Side-chain changes in a nanobody against bis(5'-nucleosyl)-tetraphosphatase

The target is bis(5'-nucleosyl)-tetraphosphatase [asymmetrical]: MPEIREKSCGIVLVNRGENDDSEVKFLLLHYPQGHFDFAKGHIEAGETELETAARELQEETGISEIEFYEGFREKISYQFRYEGKMIYKDVYFFIAETHETNVVLSHEHQGSGWFAYEEARKKITFDQSRKVLEKAHEYLVK

The starting nanobody, numbered sequentially rather than by an antibody scheme: EVQLVESGGGVVQPGGSLRLSCVASRITSNMEIMAWYRQTPGNQRDWLATIFYNGRTYYADSVKGRFTVSRDNAKNTVYLQMNSLRPEDTALYYCRDVVTGYWGQGTLVTVSS

A model of the two together, with the target as the first chain:
């Protein structure tokens, strides 16, 4: 069976709010396939991982103002069959903060939302992405 | 250690232009994703523009069409071309490496008649 490897990058995007007692909120997108997940997308030739993550965020949500947090890079991996080929996909996630909370979704997505940690954890569909959220939360509370 | 150094600020009349530069040491910054911000007294720094190493750019609505960010990777330099300047553009302008979090010291732009 033909084997293809794909690489994507995404962002656990947070907003800390304007008030001191505001909870950190996480951005989740409602994908056309029905699942909730972080913004992410395929790496293009000539891009770094962080450039990919930032570009895909902008394309999917319109958000351009971000700053990355150092020292967070989490990988998930999965495989699936498509058109007679086995696709092996790695996705690398980074943490970034934005002050732009208004989301302008691409027409592909069903919706989006900013969720506090426990609600985001419940909404995320796939276990691997939920573990990324959990690790991001641990990073943020240290 | 000097990480990011902005220059090119000054006093200009309304409608005028200025070009800011930001030079980085390769030791402290790969300039992978760079941004310009500005700050007025008593306010937070406002994001203006971002530029990727590969040249992709994004702009805040408040400056789109008037400001242009560019880069010369051989010189490890990012530029902000500011046209049609208005009094409300008076601010301290900073460059930032948004991957490492480093800020420059800032360069002052004053727009007054």
């Amino acid at each position: 069976m033909p084997e293809i490897r794909e690489k994507s990058c995404g962002i656990v995007l947070v907003n800390r709010g304007e008030n001191d007692d505001s909870e950190v909120k996480f951005l989740l997108l409602h994908y056309p396939q029905g699942h909730f997940d972080f913004a992410k997308g395929h790496i293009e030739a000539g891009e770094t991982e962080l450039e990919t993550a930032a570009r895909e965020l902008q394309e999917e949500t319109g958000i351009s103002e971000i700053e990355f947090y150092e020292g967070f890079r989490e990988k998930i991996s999965y495989q699936f069959r498509y058109e007679g080929k086995m696709i092996y996909k790695d996705v690398y996630f980074f943490i970034a903060e934005t002050h732009e909370t208004n989301v302008v979704l691409s027409h592909e997505h069903q919706g989006s939302g900013w969720f506090a940690y426990e609600e985001a954890r419940k909404k995320i569909t796939f276990d691997q992405s939920r573990k990324v959220l959990e690790k991001a939360h641990e990073y943020l509370v240290k | 250690e000097v990480q990011l150094v902005e220059s090119g600020g000054g006093v200009v009349q309304p409608g005028g232009s200025l070009r800011l530069s930001c030079v980085a040491s390769r030791i402290t910054s790969n300039m992978e994703i760079m941004a310009w911000y500005r700050q007025t007294p008593g306010n937070q720094r406002d994001w203006l523009a971002t530029i990727f190493y590969n040249g992709r750019t994004y702009y805040a609505d408040s400056v789109k069409g008037r400001f242009t960010v560019s880069r010369d990777n051989a010189k490890n330099t990012v530029y902000l071309q500011m046209n049609s300047l208005r009094p409300e553009d008076t601010a301290l302008y900073y460059c930032r490496d948004v991957v490492t979090g480093y800020w420059g010291q800032g360069t002052l732009v004053t727009v007054s008649s």

All structures and effects on binding described here are computed predictions, not laboratory measurements.

1. The first mutant carries N54I in the binder's CDR2, where N54 only grazes target G46, E47 and E51. The change is predicted to be helpful, and this mutant becomes the current lead. I54 rests against target E51 and forms a backbone hydrogen bond with it, suggesting that a branched hydrocarbon suits the nonpolar stem of that glutamate.

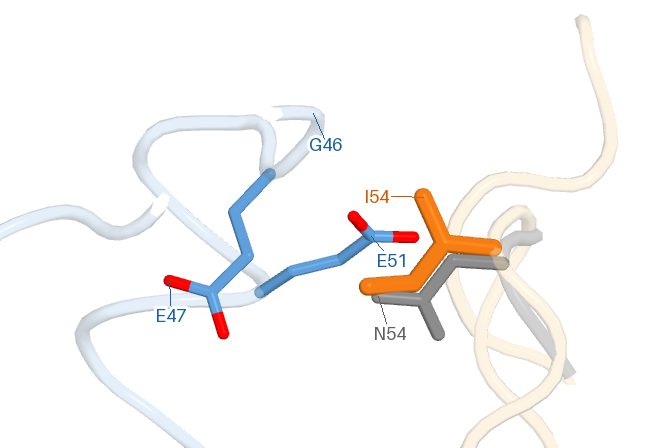
N54I beside target G46, E47 and E51, with the old side chain gray, the new one orange and target residues blue. In every panel, a dashed line is a polar contact in that particular model; the text follows the consensus of the predictions, so the two can differ.

2. Y53R alters the neighboring binder residue, which has a backbone hydrogen bond to target E51. Computed binding goes up, and R53 joins I54 in the current lead. Arginine makes the same bond, so direct contacts do not explain the gain, though its charge may complement the acidic surroundings.

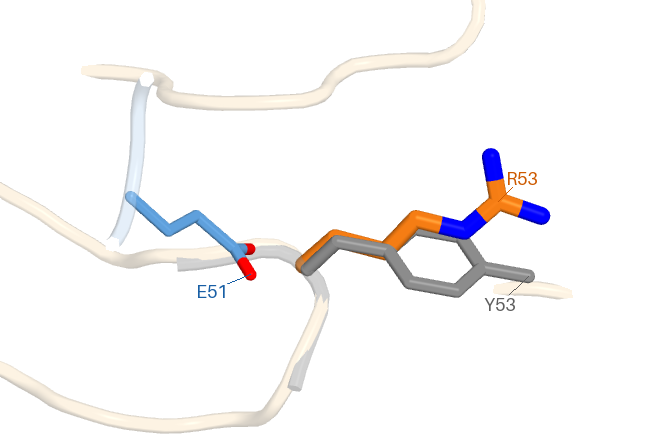
Y53R beside target E51.

3. I33V shortens a CDR1 side chain that lies against target L50, E51 and F68. The modelled interaction gets much weaker, and I33 stays. The mutant cannot be placed reliably on the target. Since valine is just one carbon smaller, close nonpolar packing here probably matters a great deal.

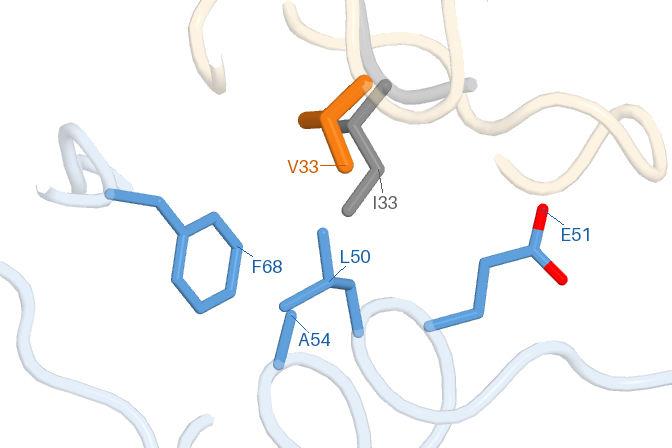
I33V among target L50, E51, A54 and F68.

4. This mutant combines R53Y, I54S and V98K. Binder R53 and I54 both engage target E51, while V98 in CDR3 touches target E67 and shares a main-chain hydrogen bond with F68. The calculation strongly disfavors the set, which is dropped. No dependable complex emerges. Undoing the earlier gains may contribute, but the effect of K98 cannot be separated out.

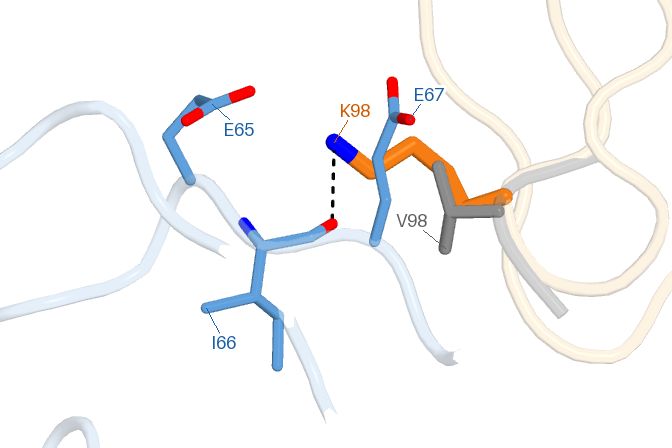
V98K near target E65, I66 and E67.

5. I33M, R56K and Y58R come together. Binder I33 meets target L50, E51 and F68; in CDR2, R56 lies against the like-charged target R55, and Y58 against Q58 and S64. The mutant underperforms badly in silico, leaving the current lead unchanged. Its binding geometry is uncertain. Losing the branched shape of I33 or the ring of Y58 could be responsible.

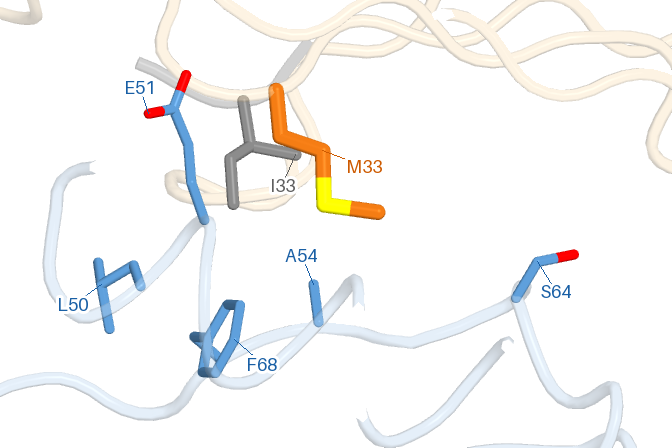
I33M among target L50, E51, A54, S64 and F68.

6. T100R places a long, positive side chain in CDR3, where T100 scarcely reaches target E70. Computed binding goes down sharply, so T100 remains. R100 forms a salt bridge to E70, and binder R56 and R96 gain bridges to target E47 and E65, respectively. Meanwhile binder I33 loses target F68, and Y58 loses S64. The new charge pairs may come at the cost of a shifted overall fit.

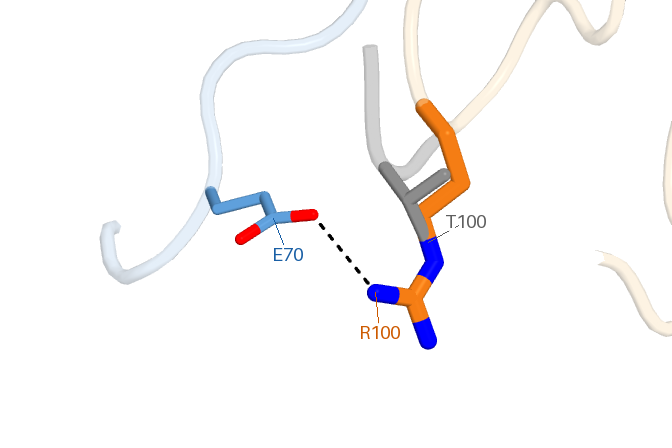
T100R beside target E70.

7. I54F puts an aromatic ring in place of the binder isoleucine that contacts target E51. The change is predicted to be very harmful and is not kept. F54 leans on target G46 instead, giving up both the packing and the backbone bond with E51, and the binder's I33 and Y58 again lose target F68 and S64. The ring is plausibly too bulky to sit where isoleucine does.

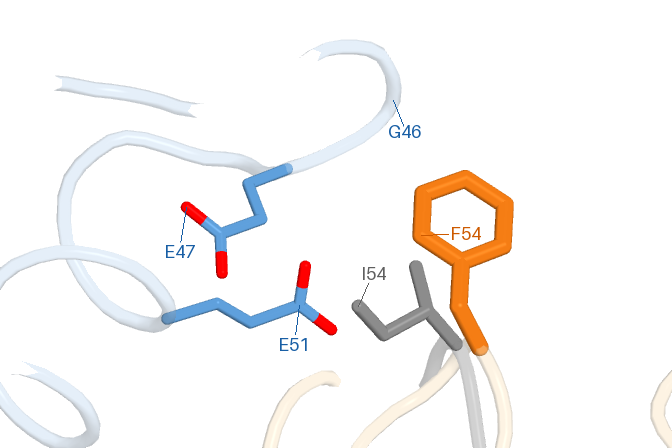
I54F near target G46, E47 and E51.

8. E32I, T50S and V98Y span all three binder loops. E32 hydrogen-bonds to target T48 and touches T48 and L50, T50 brushes target S64, and V98 meets E67 and F68. The modelled interaction becomes far weaker, and the current lead stands. I32 now contacts target E51, S50 remains marginal, and Y98 lies on target I66 while retaining the main-chain bond. Binder I33 loses both L50 and F68, which suggests a displaced CDR1, although no single change can be blamed.

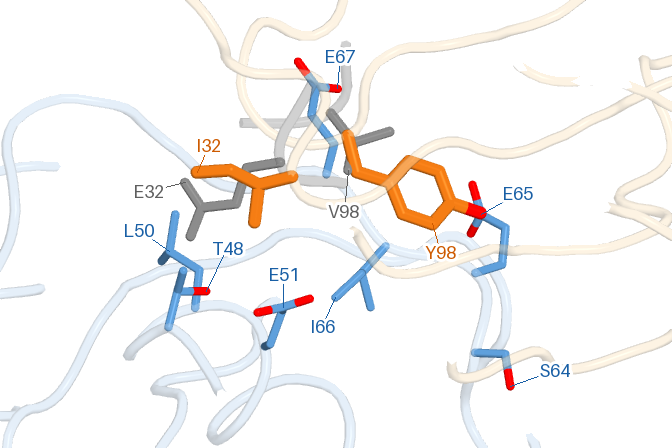
V98Y and E32I with target T48, L50, E51 and S64 through E67.

9. The next changes are E32T, F52I and Y58R. Binder E32 contacts target T48 and L50, F52 covers E51, A54 and R55 on the target helix, and Y58 meets Q58 and S64. The combination is heavily disfavored by the calculation and set aside. No clear binding mode is found, perhaps because two aromatic surfaces disappear at once.

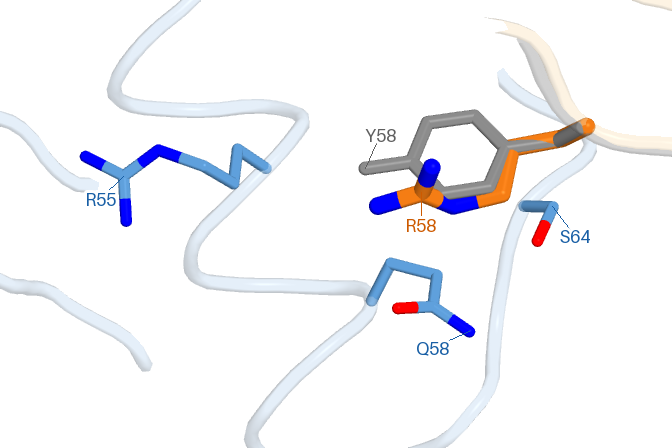
Y58R laid onto the earlier design's pose, near target R55, Q58 and S64.

10. R56Q, Y58R and V98G replace the binder residues facing, respectively, target R55, the Q58 and S64 pair, and the E67 and F68 pair. Computed binding drops steeply, and none is carried forward. The mutant has no trustworthy placement. Any relief of repulsion from R55 may be outweighed by lost packing and by glycine's flexibility.

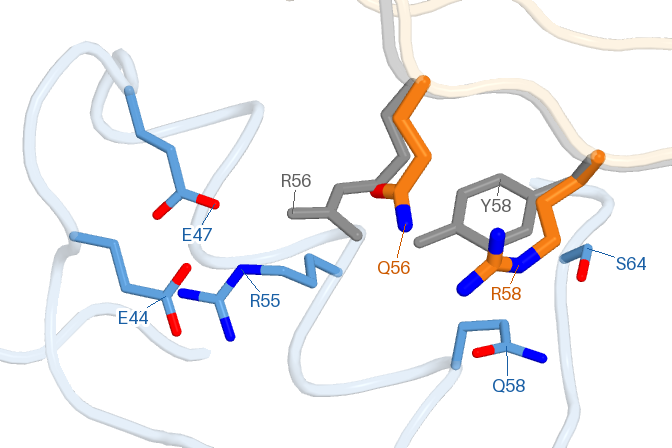
Y58R and R56Q laid onto the earlier design's pose, with target E44, E47, R55, Q58 and S64.

11. E32D, F52L and Y58S each shrink a binder side chain: E32 at target T48 and L50, F52 on the helix around A54, and Y58 at Q58 and S64. In silico the mutant greatly underperforms the current lead, which is retained. Its contacts cannot be assigned with confidence, but the shorter groups may fail to reach their partners.

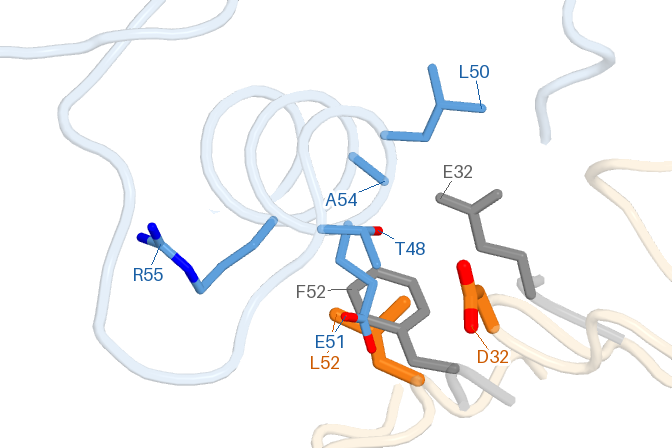
E32D and F52L with target T48, L50, E51, A54 and R55.

12. T100K returns to the binder threonine that lightly touches target E70. Lysine is predicted to be very harmful and is discarded. It forms a salt bridge to E70, while binder R56 pairs with target E47 and I33 parts from target F68. The resemblance to T100R suggests that a long cation here disturbs the wider interface.

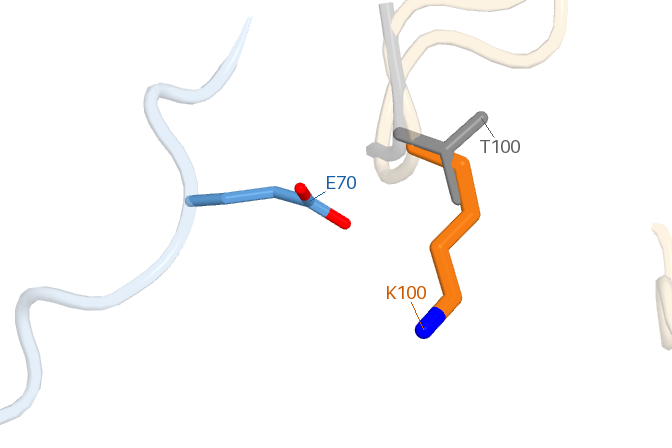
T100K beside target E70.

13. This mutant carries F52R, Y58H and R96K. Binder F52 lies on the target helix, Y58 touches target Q58 and S64, and R96 in CDR3 makes a salt bridge with target E67. The modelled interaction gets much weaker, so the current lead holds. No reliable arrangement is predicted. An arginine close to target R55 is a plausible liability, though it is not tested alone.

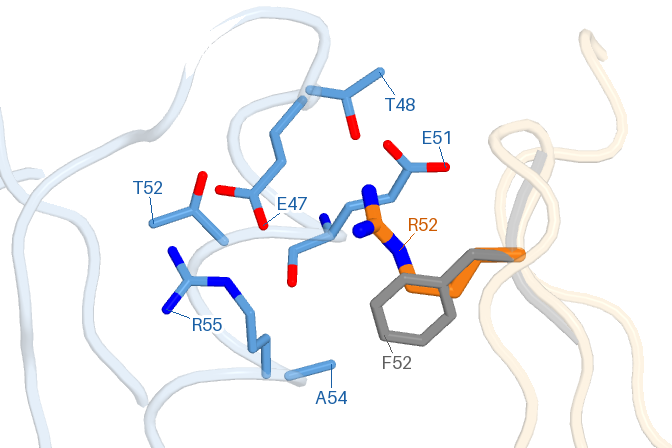
F52R laid onto the earlier design's pose, with target E47, T48, E51, T52, A54 and R55.

14. F52N alone swaps the binder ring over target E51, A54 and R55 for a small amide. The calculation strongly disfavors it, and F52 is kept. The nanobody no longer settles convincingly on the target. Alanine and the flanking side-chain stems likely offer a nonpolar patch that asparagine covers poorly.

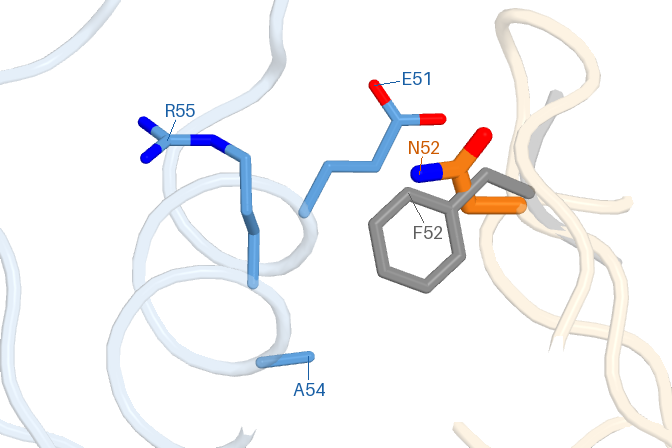
F52N laid onto the earlier design's pose, facing target E51, A54 and R55.

15. R96K, V98I and T100H all fall in CDR3. Binder R96 pairs with target E67, V98 meets E67 and F68, and T100 skims E70. The mutant outperforms the current lead in silico and replaces it. K96 preserves the salt bridge, I98 keeps the main-chain bond while packing against target I66 and F68, and H100 rests on E70. Fuller coverage of this target loop may explain the gain, which belongs to the three changes jointly. Binder I33 loses target F68 here too, so that loss alone is unlikely to explain the earlier setbacks.

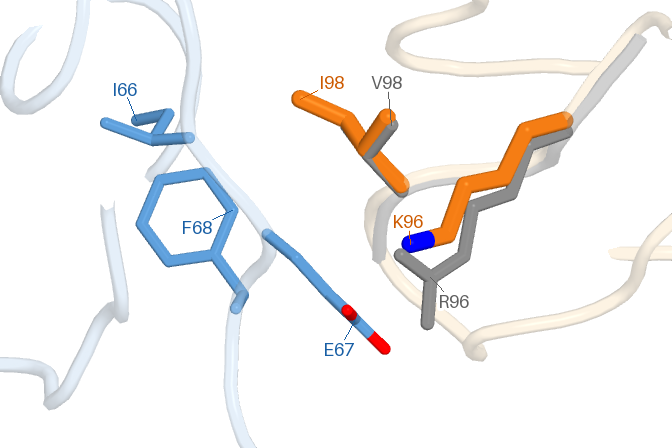
V98I and R96K along target I66, E67 and F68.

16. R53S trims the binder arginine that has a backbone hydrogen bond to target E51. The change is predicted to be harmless but brings no clear gain, so R53 stays. S53 keeps that bond and adds another to E51, while binder I54 loses its own. These effects may roughly cancel, and a positive charge at position 53 appears dispensable.

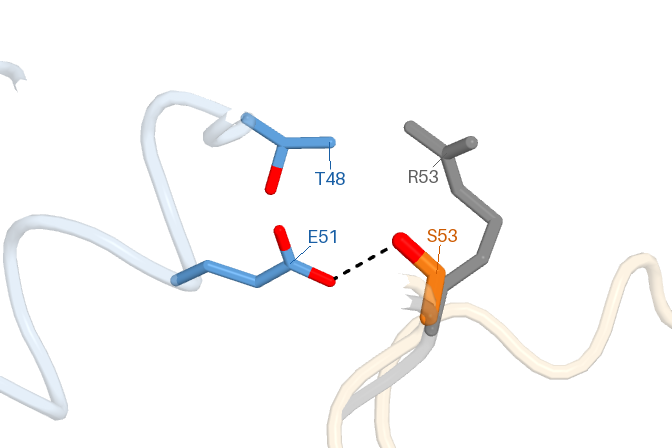
R53S near target T48 and E51.

The best design carries N54I, Y53R, R96K, V98I and T100H, has a confidently modelled interface, and is predicted to bind far better than the starting nanobody: EVQLVESGGGVVQPGGSLRLSCVASRITSNMEIMAWYRQTPGNQRDWLATIFRIGRTYYADSVKGRFTVSRDNAKNTVYLQMNSLRPEDTALYYCKDIVHGYWGQGTLVTVSS

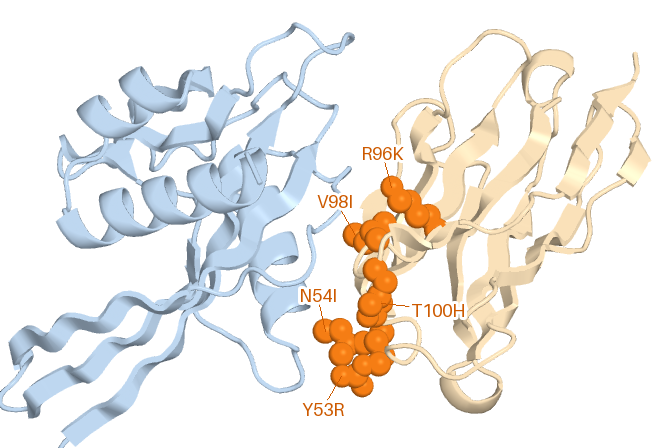
The final complex, with the target pale blue, the binder pale orange and side chains that differ from the start as orange spheres.

The predictions favor a binder that fits closely over the target helix from L50 to Q58 and the loop from S64 to E70. On the helix, they favor isoleucine at binder positions 33 and 54 and phenylalanine at 52. Position 53 makes a backbone bond and accepts arginine or serine. Binder E32 and Y58 seem worth keeping, although they are only ever changed alongside other residues.

Along the target loop, the favored CDR3 has a positive residue at 96 for E67, a branched nonpolar residue at 98 with a main-chain bond to F68, and histidine at 100 against E70, supported as a combination. Binder Y37 and W47 also contact this loop, and V99 meets target L50, but these three are untested.

The calculations disfavor valine at binder position 33, a small polar group at 52, a bulky ring at 54, and arginine or lysine at 100. Even on this acidic surface, added salt bridges can accompany much weaker predicted binding, and a close fit appears to count for more.